The target is carboxymuconolactone decarboxylase from a Candidatus Rokubacteria bacterium.

Target sequence: MTEREREIAVIVITSAWHSAYPTAAHEKRGKEVGLPGPMVEAMIAGLPAAFSDSREQVVYELAMTLAGGRLVSQGLYDRAVKALGHESITDMIVLMGYYTAVSLTMNFYAVPAGSPGLAR

Starting binder sequence: PKKNYTEEEIKALLNTISKGYKKYMDSILEGLEEEYRQNPGSEELKDQVRILKKAIKKVMEWTKDF

This is the structural model for those sequences.
């Protein structure tokens, strides 16, 4: 997965958990790796986002489906396997699991947005 | 919960999360490796082990700076 694709998945999952610290950190990181600011803000707000890159659009749709706890349709499954392959899909799922753990922990401790960190 | 956290406190939380996540993911991988050992002719299990092992390594590397 590219840096842009990783940040799409991370922003989607941390925003789904309403986790202030990782969402703010990855809003900044997402913009730094070239995601358009209005698109990052839309993902955080839960508004529809559309990517002109077809692989990034598949990442976004799969991330939204998984973060919402929804069934992956056959159509989305086929598009994801074709665009990403099973290796990249697994990378994305394991990454989203990691950031779920981060989101839950930061929510429990109520870590504020903008707290210091080593995020690049 | 605190209103302010130091950089050291955030590093400690992230480090604890990373260690715990890796521990449990490694446990899942070990279970899958055992299934493969019981079915060594399975190309599907061989691929699943390879893919999961790589994914854990990649994600730990991608998240190293947090």
């Amino acid at each position: 997965m590219t840096e842009r694709e990783r940040e799409i998945a991370v922003i989607v999952i941390t925003s789904a958990w309403h986790s202030a610290y990782p969402t703010a950190a990855h809003e900044k990181r997402g913009k730094e790796v070239g995601l358009p600011g209005p698109m990052v803000e839309a993902m955080i707000a839960g508004l529809p986002a559309a990517f002109s890159d077809s692989r990034e659009q598949v990442v976004y749709e799969l991330a939204m489906t998984l973060a919402g706890g929804r069934l992956v349709s056959q159509g989305l499954y086929d598009r994801a396997v074709k665009a990403l392959g099973h290796e990249s899909i697994t990378d994305m799922i394991v990454l989203m699991g990691y950031y779920t753990a981060v989101s839950l922990t930061m929510n429990f401790y109520a870590v504020p947005a903008g707290s210091p960190g080593l995020a690049r | 919960p605190k209103k302010n956290y130091t950089e050291e406190e955030i590093k400690a939380l992230l480090n604890t999360i990373s260690k715990g996540y890796k521990k449990y993911m490694d446990s899942i991988l070990e279970g899958l490796e055992e299934e493969y050992r019981q079915n060594p002719g399975s190309e599907e299990l061989k691929d699943q082990v390879r893919i999961l092992k790589k994914a854990i390594k990649k994600v730990m590397e991608w998240t190293k700076d947090f």

All structures and binding outcomes described here were computed, not measured.

## Variant 1: I10L

The I10L mutation reduced predicted binding relative to the starting design, the first baseline. In the binder's first helix, Ile10 had nestled against target Tyr21, Val111, Ser115 and Pro116. With leucine, the complex could not be modelled reliably. Both residues are hydrophobic and equal in size, so this spot may prefer isoleucine's branching near the backbone.

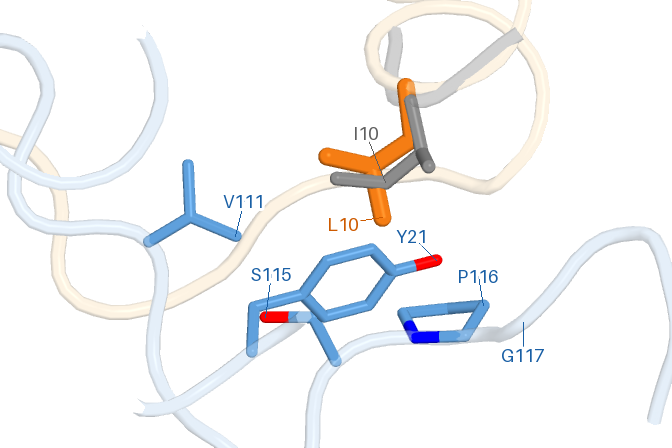
I10L, with the old side chain in gray, the new one in orange, and target residues including Tyr21, Val111 and Pro116 in blue. Here and below, any dashes link polar atoms that lie close in one sampled model; some don't hold up in repeat predictions, and the text doesn't count them.

## Variant 2: Y5K

Y5K was predicted to bind far more weakly. Tyr5, in the binder's opening loop, had hydrogen-bonded to the backbone of target Tyr109 and rested on Val111 and Pro112. The lysine variant had no dependable binding arrangement. A flexible, charged chain is probably a poor substitute for a ring on this nonpolar surface.

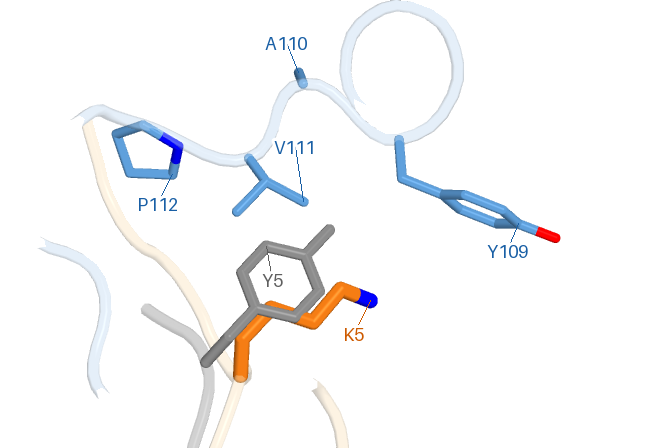
Y5K beside target Tyr109, Ala110, Val111 and Pro112.

## Variant 3: K58Y

Predicted binding fell sharply with K58Y. Lys58, in the binder's second helix, had formed a salt bridge with target Asp91. Tyrosine has no positive charge to offer that carboxylate, which may explain why the binder's placement became uncertain.

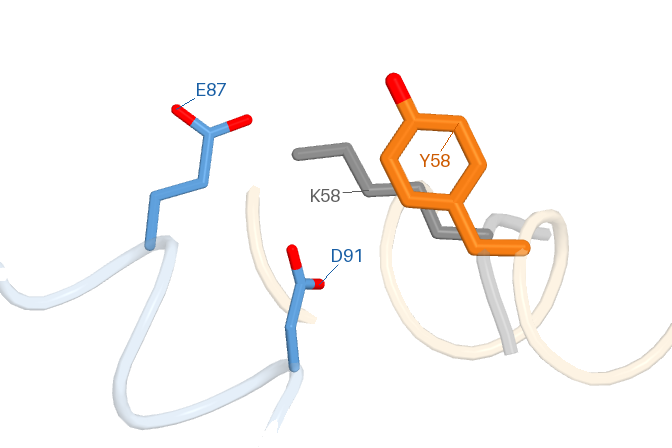
K58Y near target Glu87 and Asp91.

## Variant 4: K58R

K58R improved predicted binding and became the baseline. Arginine preserved the salt bridge to target Asp91, and binder Val59 now touched that residue too. Elsewhere, binder Ile17 lost contact with target Tyr98, and binder Ala55 with target Val94. Arginine's guanidinium group can grip a carboxylate with paired hydrogen bonds, a plausible advantage over lysine.

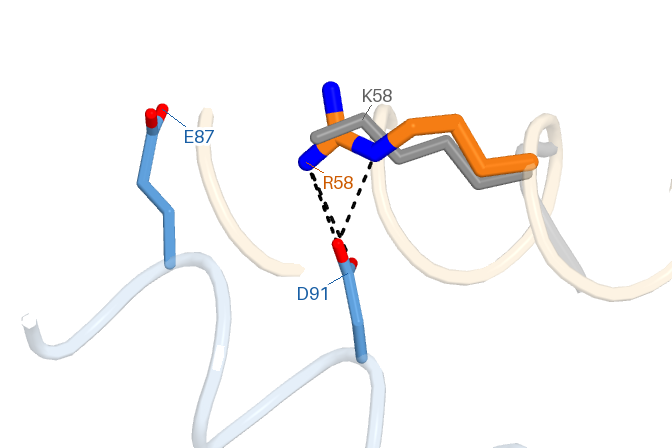
K58R near target Glu87 and Asp91.

## Variant 5: W62E

W62E was expected to reduce affinity. Trp62, in the binder's second helix, had lain against target Arg6 and Asp91. Glutamate formed a salt bridge with Arg6 but gave up the Asp91 contact, while binder Ile17 lost target Val102 and Thr105. The new charge pair apparently could not replace the broad ring, and a negative charge near Asp91 may also have been unfavorable.

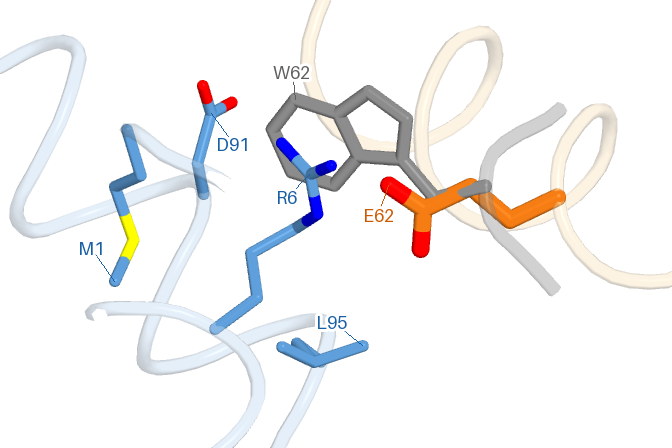
W62E among target Met1, Arg6, Asp91 and Leu95.

## Variant 6: L52T

With L52T, the binder was predicted to bind more weakly. Leu52, in its second helix, had only grazed target Val94, and threonine made no lasting contact. Binder Lys54 gained a salt bridge to target Glu87, but binder Ile17, Val59 and Phe66 each lost some packing. The effect may have been indirect, since threonine is less hydrophobic and less comfortable in a helix.

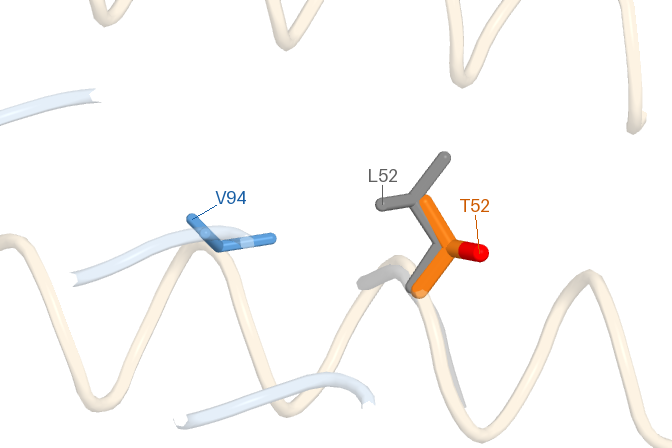
L52T beside target Val94.

## Variant 7: K2F+T63W

Together, K2F+T63W reduced predicted binding. In the binder's opening loop, phenylalanine settled on target Ala110, which Lys2 had only brushed. In the second helix, Thr63 had touched target Tyr98 and Tyr99, whereas tryptophan kept only Tyr98. Extra packing appeared elsewhere without a net benefit, and neither mutation can be blamed individually.

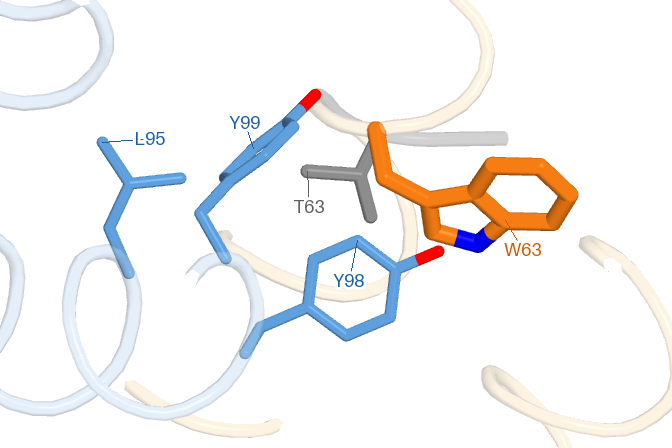
T63W beside target Leu95, Tyr98 and Tyr99.

## Variant 8: R58T

A large loss of affinity was predicted for R58T. The binder's salt bridge to target Asp91 shrank to a glancing contact, and binder Phe66 came away from target Pro22 and His26. Short and neutral, threonine presumably lacked both the reach and the charge needed here.

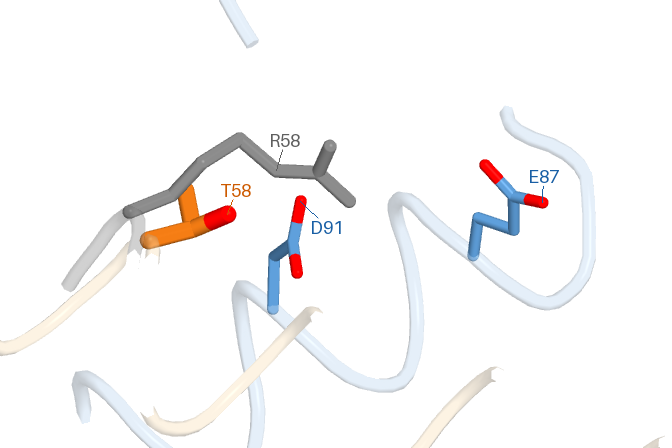
R58T near target Glu87 and Asp91.

## Variant 9: K54I+A55L

The K54I+A55L variant was predicted to bind much more weakly. In the binder's second helix, Lys54 had lightly touched target Glu87, and Ala55 had sat against target Thr90 and Asp91. No trustworthy complex emerged afterward. Leucine may have crowded a space suited to alanine, though losing a positive charge near Glu87 could also have mattered.

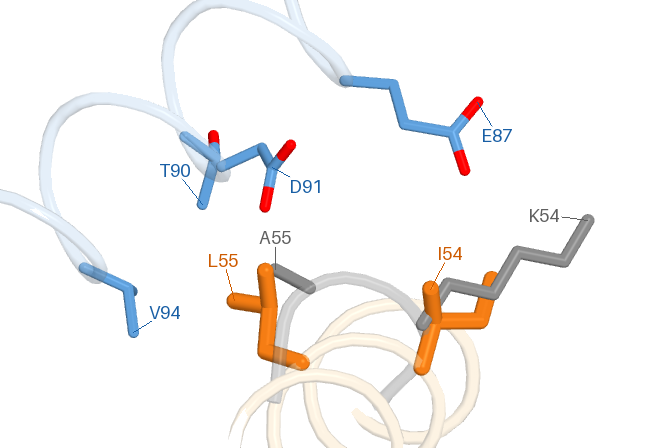
K54I+A55L facing target Glu87, Thr90, Asp91 and Val94.

## Variant 10: L14P+V59Y

L14P+V59Y greatly reduced predicted binding. Binder Leu14 had covered target Val102 and Met106, while proline merely skimmed Tyr98. At binder position 59, tyrosine kept target Val94 but traded Asp91 and Leu95 for Tyr98. Binder Tyr5 also lost its hydrogen bond. Proline could have distorted the first helix, but the bulky tyrosine may share responsibility.

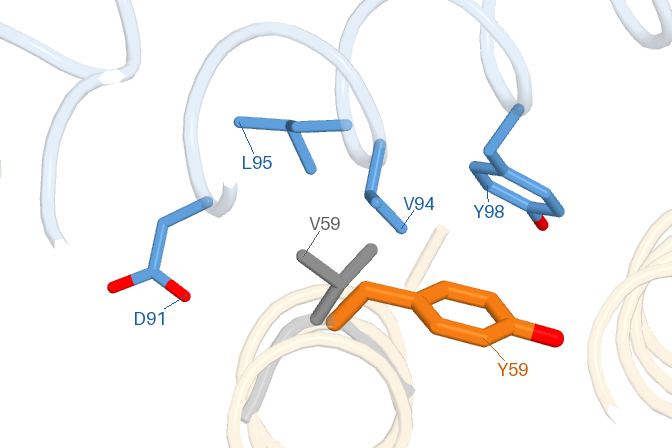
V59Y among target Asp91, Val94, Leu95 and Tyr98.

## Variant 11: Y21D+F66L

Y21D+F66L was expected to lower affinity substantially. Tyr21, in the binder's first helix, had packed against target Val94, Gly97 and Tyr98, hydrogen-bonding to the backbone of Val94 and Tyr98. The binder's terminal Phe66 had lain among target Tyr21, Pro22, Ala25, His26, Tyr99 and Val102. Without these rings, the modelled arrangement was unreliable. Either the charge introduced on a nonpolar patch or the smaller terminal residue could have contributed.

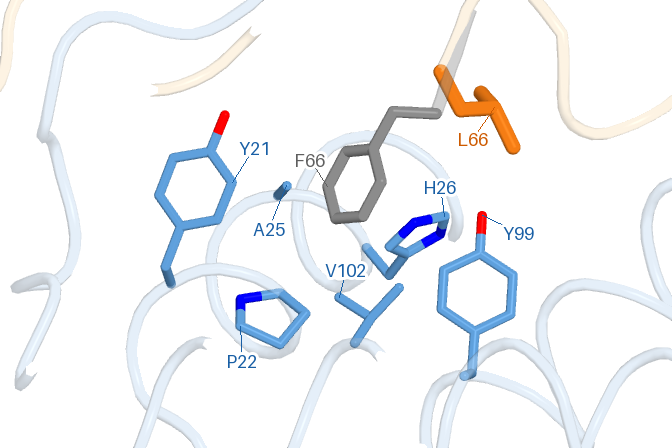
F66L among target Tyr21, Pro22, Ala25, His26, Tyr99 and Val102.

## Variant 12: E7A+L52M

Predicted binding was far weaker for E7A+L52M. In the binder's first helix, alanine rested on target Pro116, which Glu7 had hardly touched. Binder Met52 reached target Thr90 in place of leucine's faint Val94 contact. Meanwhile, binder Val59 lost target Asp91, and binder Phe66 lost target Pro22 and His26. These shifts do not clearly explain so large a drop.

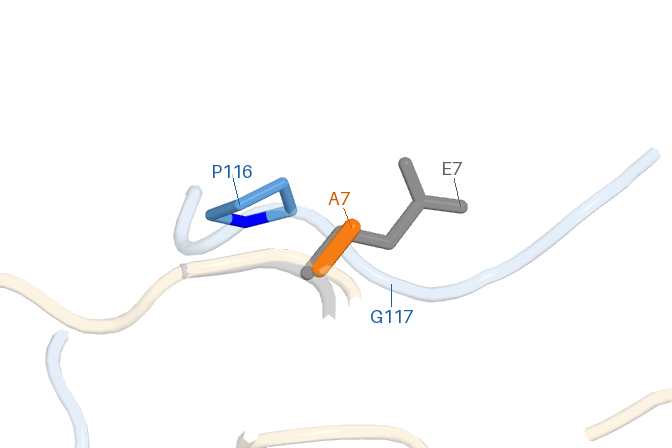
E7A beside target Pro116 and Gly117.

## Variant 13: R58G

R58G cut predicted binding sharply. Glycine left target Asp91 without its salt bridge, and binder Val59 and Trp62 lost touch with it as well. New contacts, including a bridge from binder Lys54 to target Glu87, did not compensate. Glycine may also loosen the helix, but the shared feature of the weakened position 58 variants was a missing positive charge.

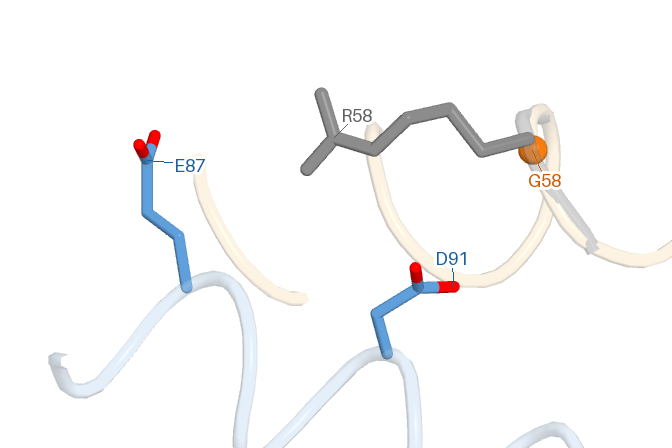
R58G near target Glu87 and Asp91.

## Variant 14: R50N+A55N

The pair R50N+A55N was predicted to bind far more weakly. In the binder's second helix, Arg50 had formed a salt bridge with target Glu87, while Ala55 fitted against target Thr90 and Asp91. The variant could not be placed with confidence. Lost charge, crowding and asparagine's weak preference for helices are all possible causes.

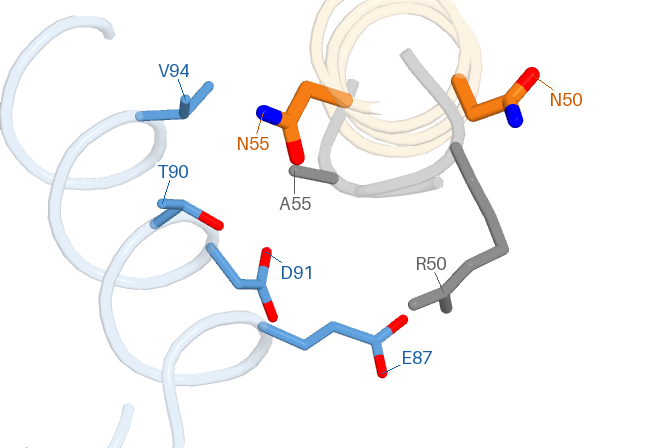
R50N+A55N facing target Glu87, Thr90, Asp91 and Val94.

## Variant 15: I17V+S18R

I17V+S18R was expected to enhance affinity and became the baseline, retaining K58R. In the binder's first helix, the smaller Val17 kept isoleucine's contacts with target Ala101, Val102 and Thr105. Binder Ser18 had hydrogen-bonded to target Tyr98, whereas arginine packed against it. Arginine's long chain and flat, charged tip can suit an aromatic ring, but the gain cannot be assigned to either mutation alone.

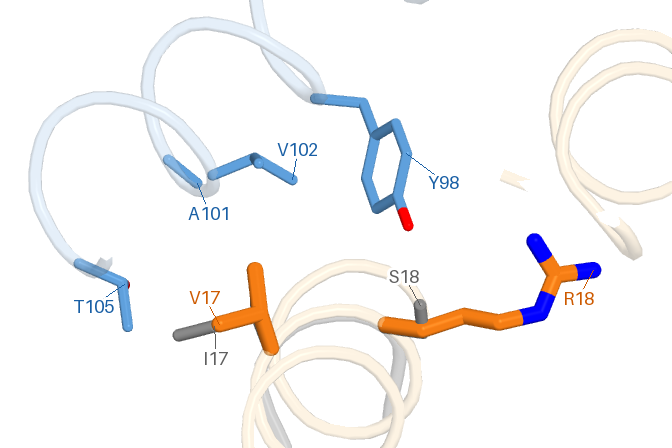
I17V+S18R beside target Tyr98, Ala101, Val102 and Thr105.

## Variant 16: P1R+E7Q

P1R+E7Q left predicted binding essentially unchanged, so the baseline stayed. Binder Pro1 had rested on target Ala110. Arginine kept that contact, added Tyr109 and hydrogen-bonded to the backbone of Phe108. At binder position 7, glutamine replaced a faint contact with target Pro116 with a hydrogen bond to the Gly117 backbone. Binder Tyr5 lost its packing on target Tyr109, possibly offsetting these additions.

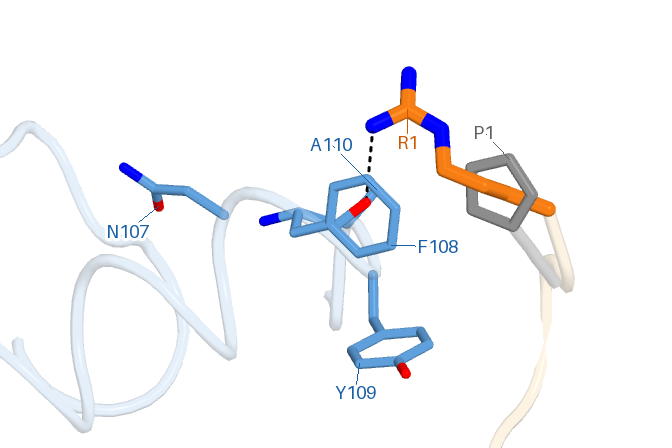
P1R beside target Asn107, Phe108, Tyr109 and Ala110.

## Variant 17: E7Q

On its own, E7Q made no appreciable difference to predicted binding and was not kept. Binder Gln7 again hydrogen-bonded to the backbone of target Gly117, where glutamate had just grazed Pro116. At the interface edge, such a bond may do little more than replace one with water.

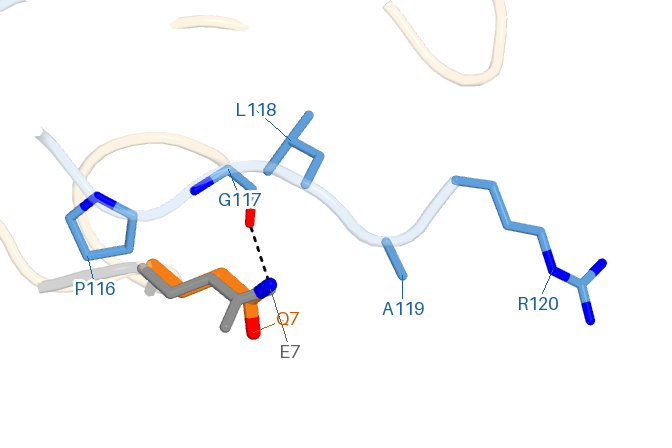
E7Q beside target Pro116, Gly117 and Leu118.

## What this target wants

The best design carried I17V+S18R+K58R. It was predicted to bind far more tightly than the starting design, with a confidently modelled interface.

Final binder sequence: PKKNYTEEEIKALLNTVRKGYKKYMDSILEGLEEEYRQNPGSEELKDQVRILKKAIKRVMEWTKDF

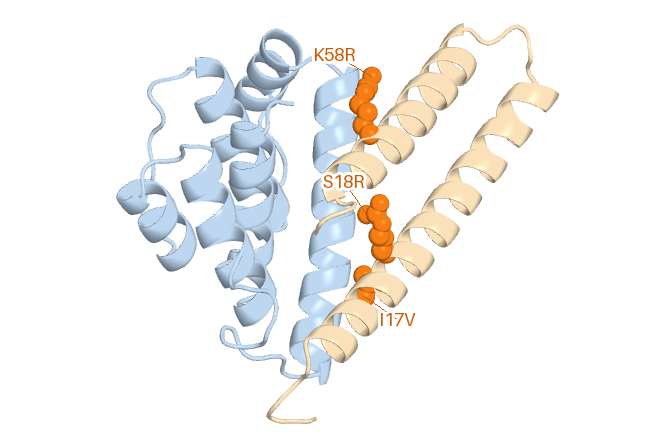
The final complex, with the target in pale blue, the binder in pale orange and the mutated side chains as orange spheres.

The predictions favor a largely hydrophobic binding face with well-placed positive charges. The clearest requirement is a long, positive side chain at binder position 58 for target Asp91, preferably arginine. Binder Arg50 similarly pairs with target Glu87, though it was never changed alone.

Single mutations also support keeping the binder's aromatic Tyr5 on the target loop around Val111, Ile10 beside target Tyr21 and Pro116, and Trp62 against target Arg6 and Asp91. Leucine was preferred to threonine at binder position 52, despite little direct contact.

Evidence from paired mutations is less specific. It favors binder Val17 with Arg18 along the target's Tyr98 to Thr105 stretch. It also suggests keeping aliphatic Leu14 and Val59, small Ala55 and Thr63, and aromatic Tyr21 and Phe66 in the binder.

The predictions argue against removing the charge at position 58 or exchanging interface rings for charged residues. Proline within a helix and extra bulk at snug positions also look risky, while added hydrogen bonds at the edge brought no predicted gain.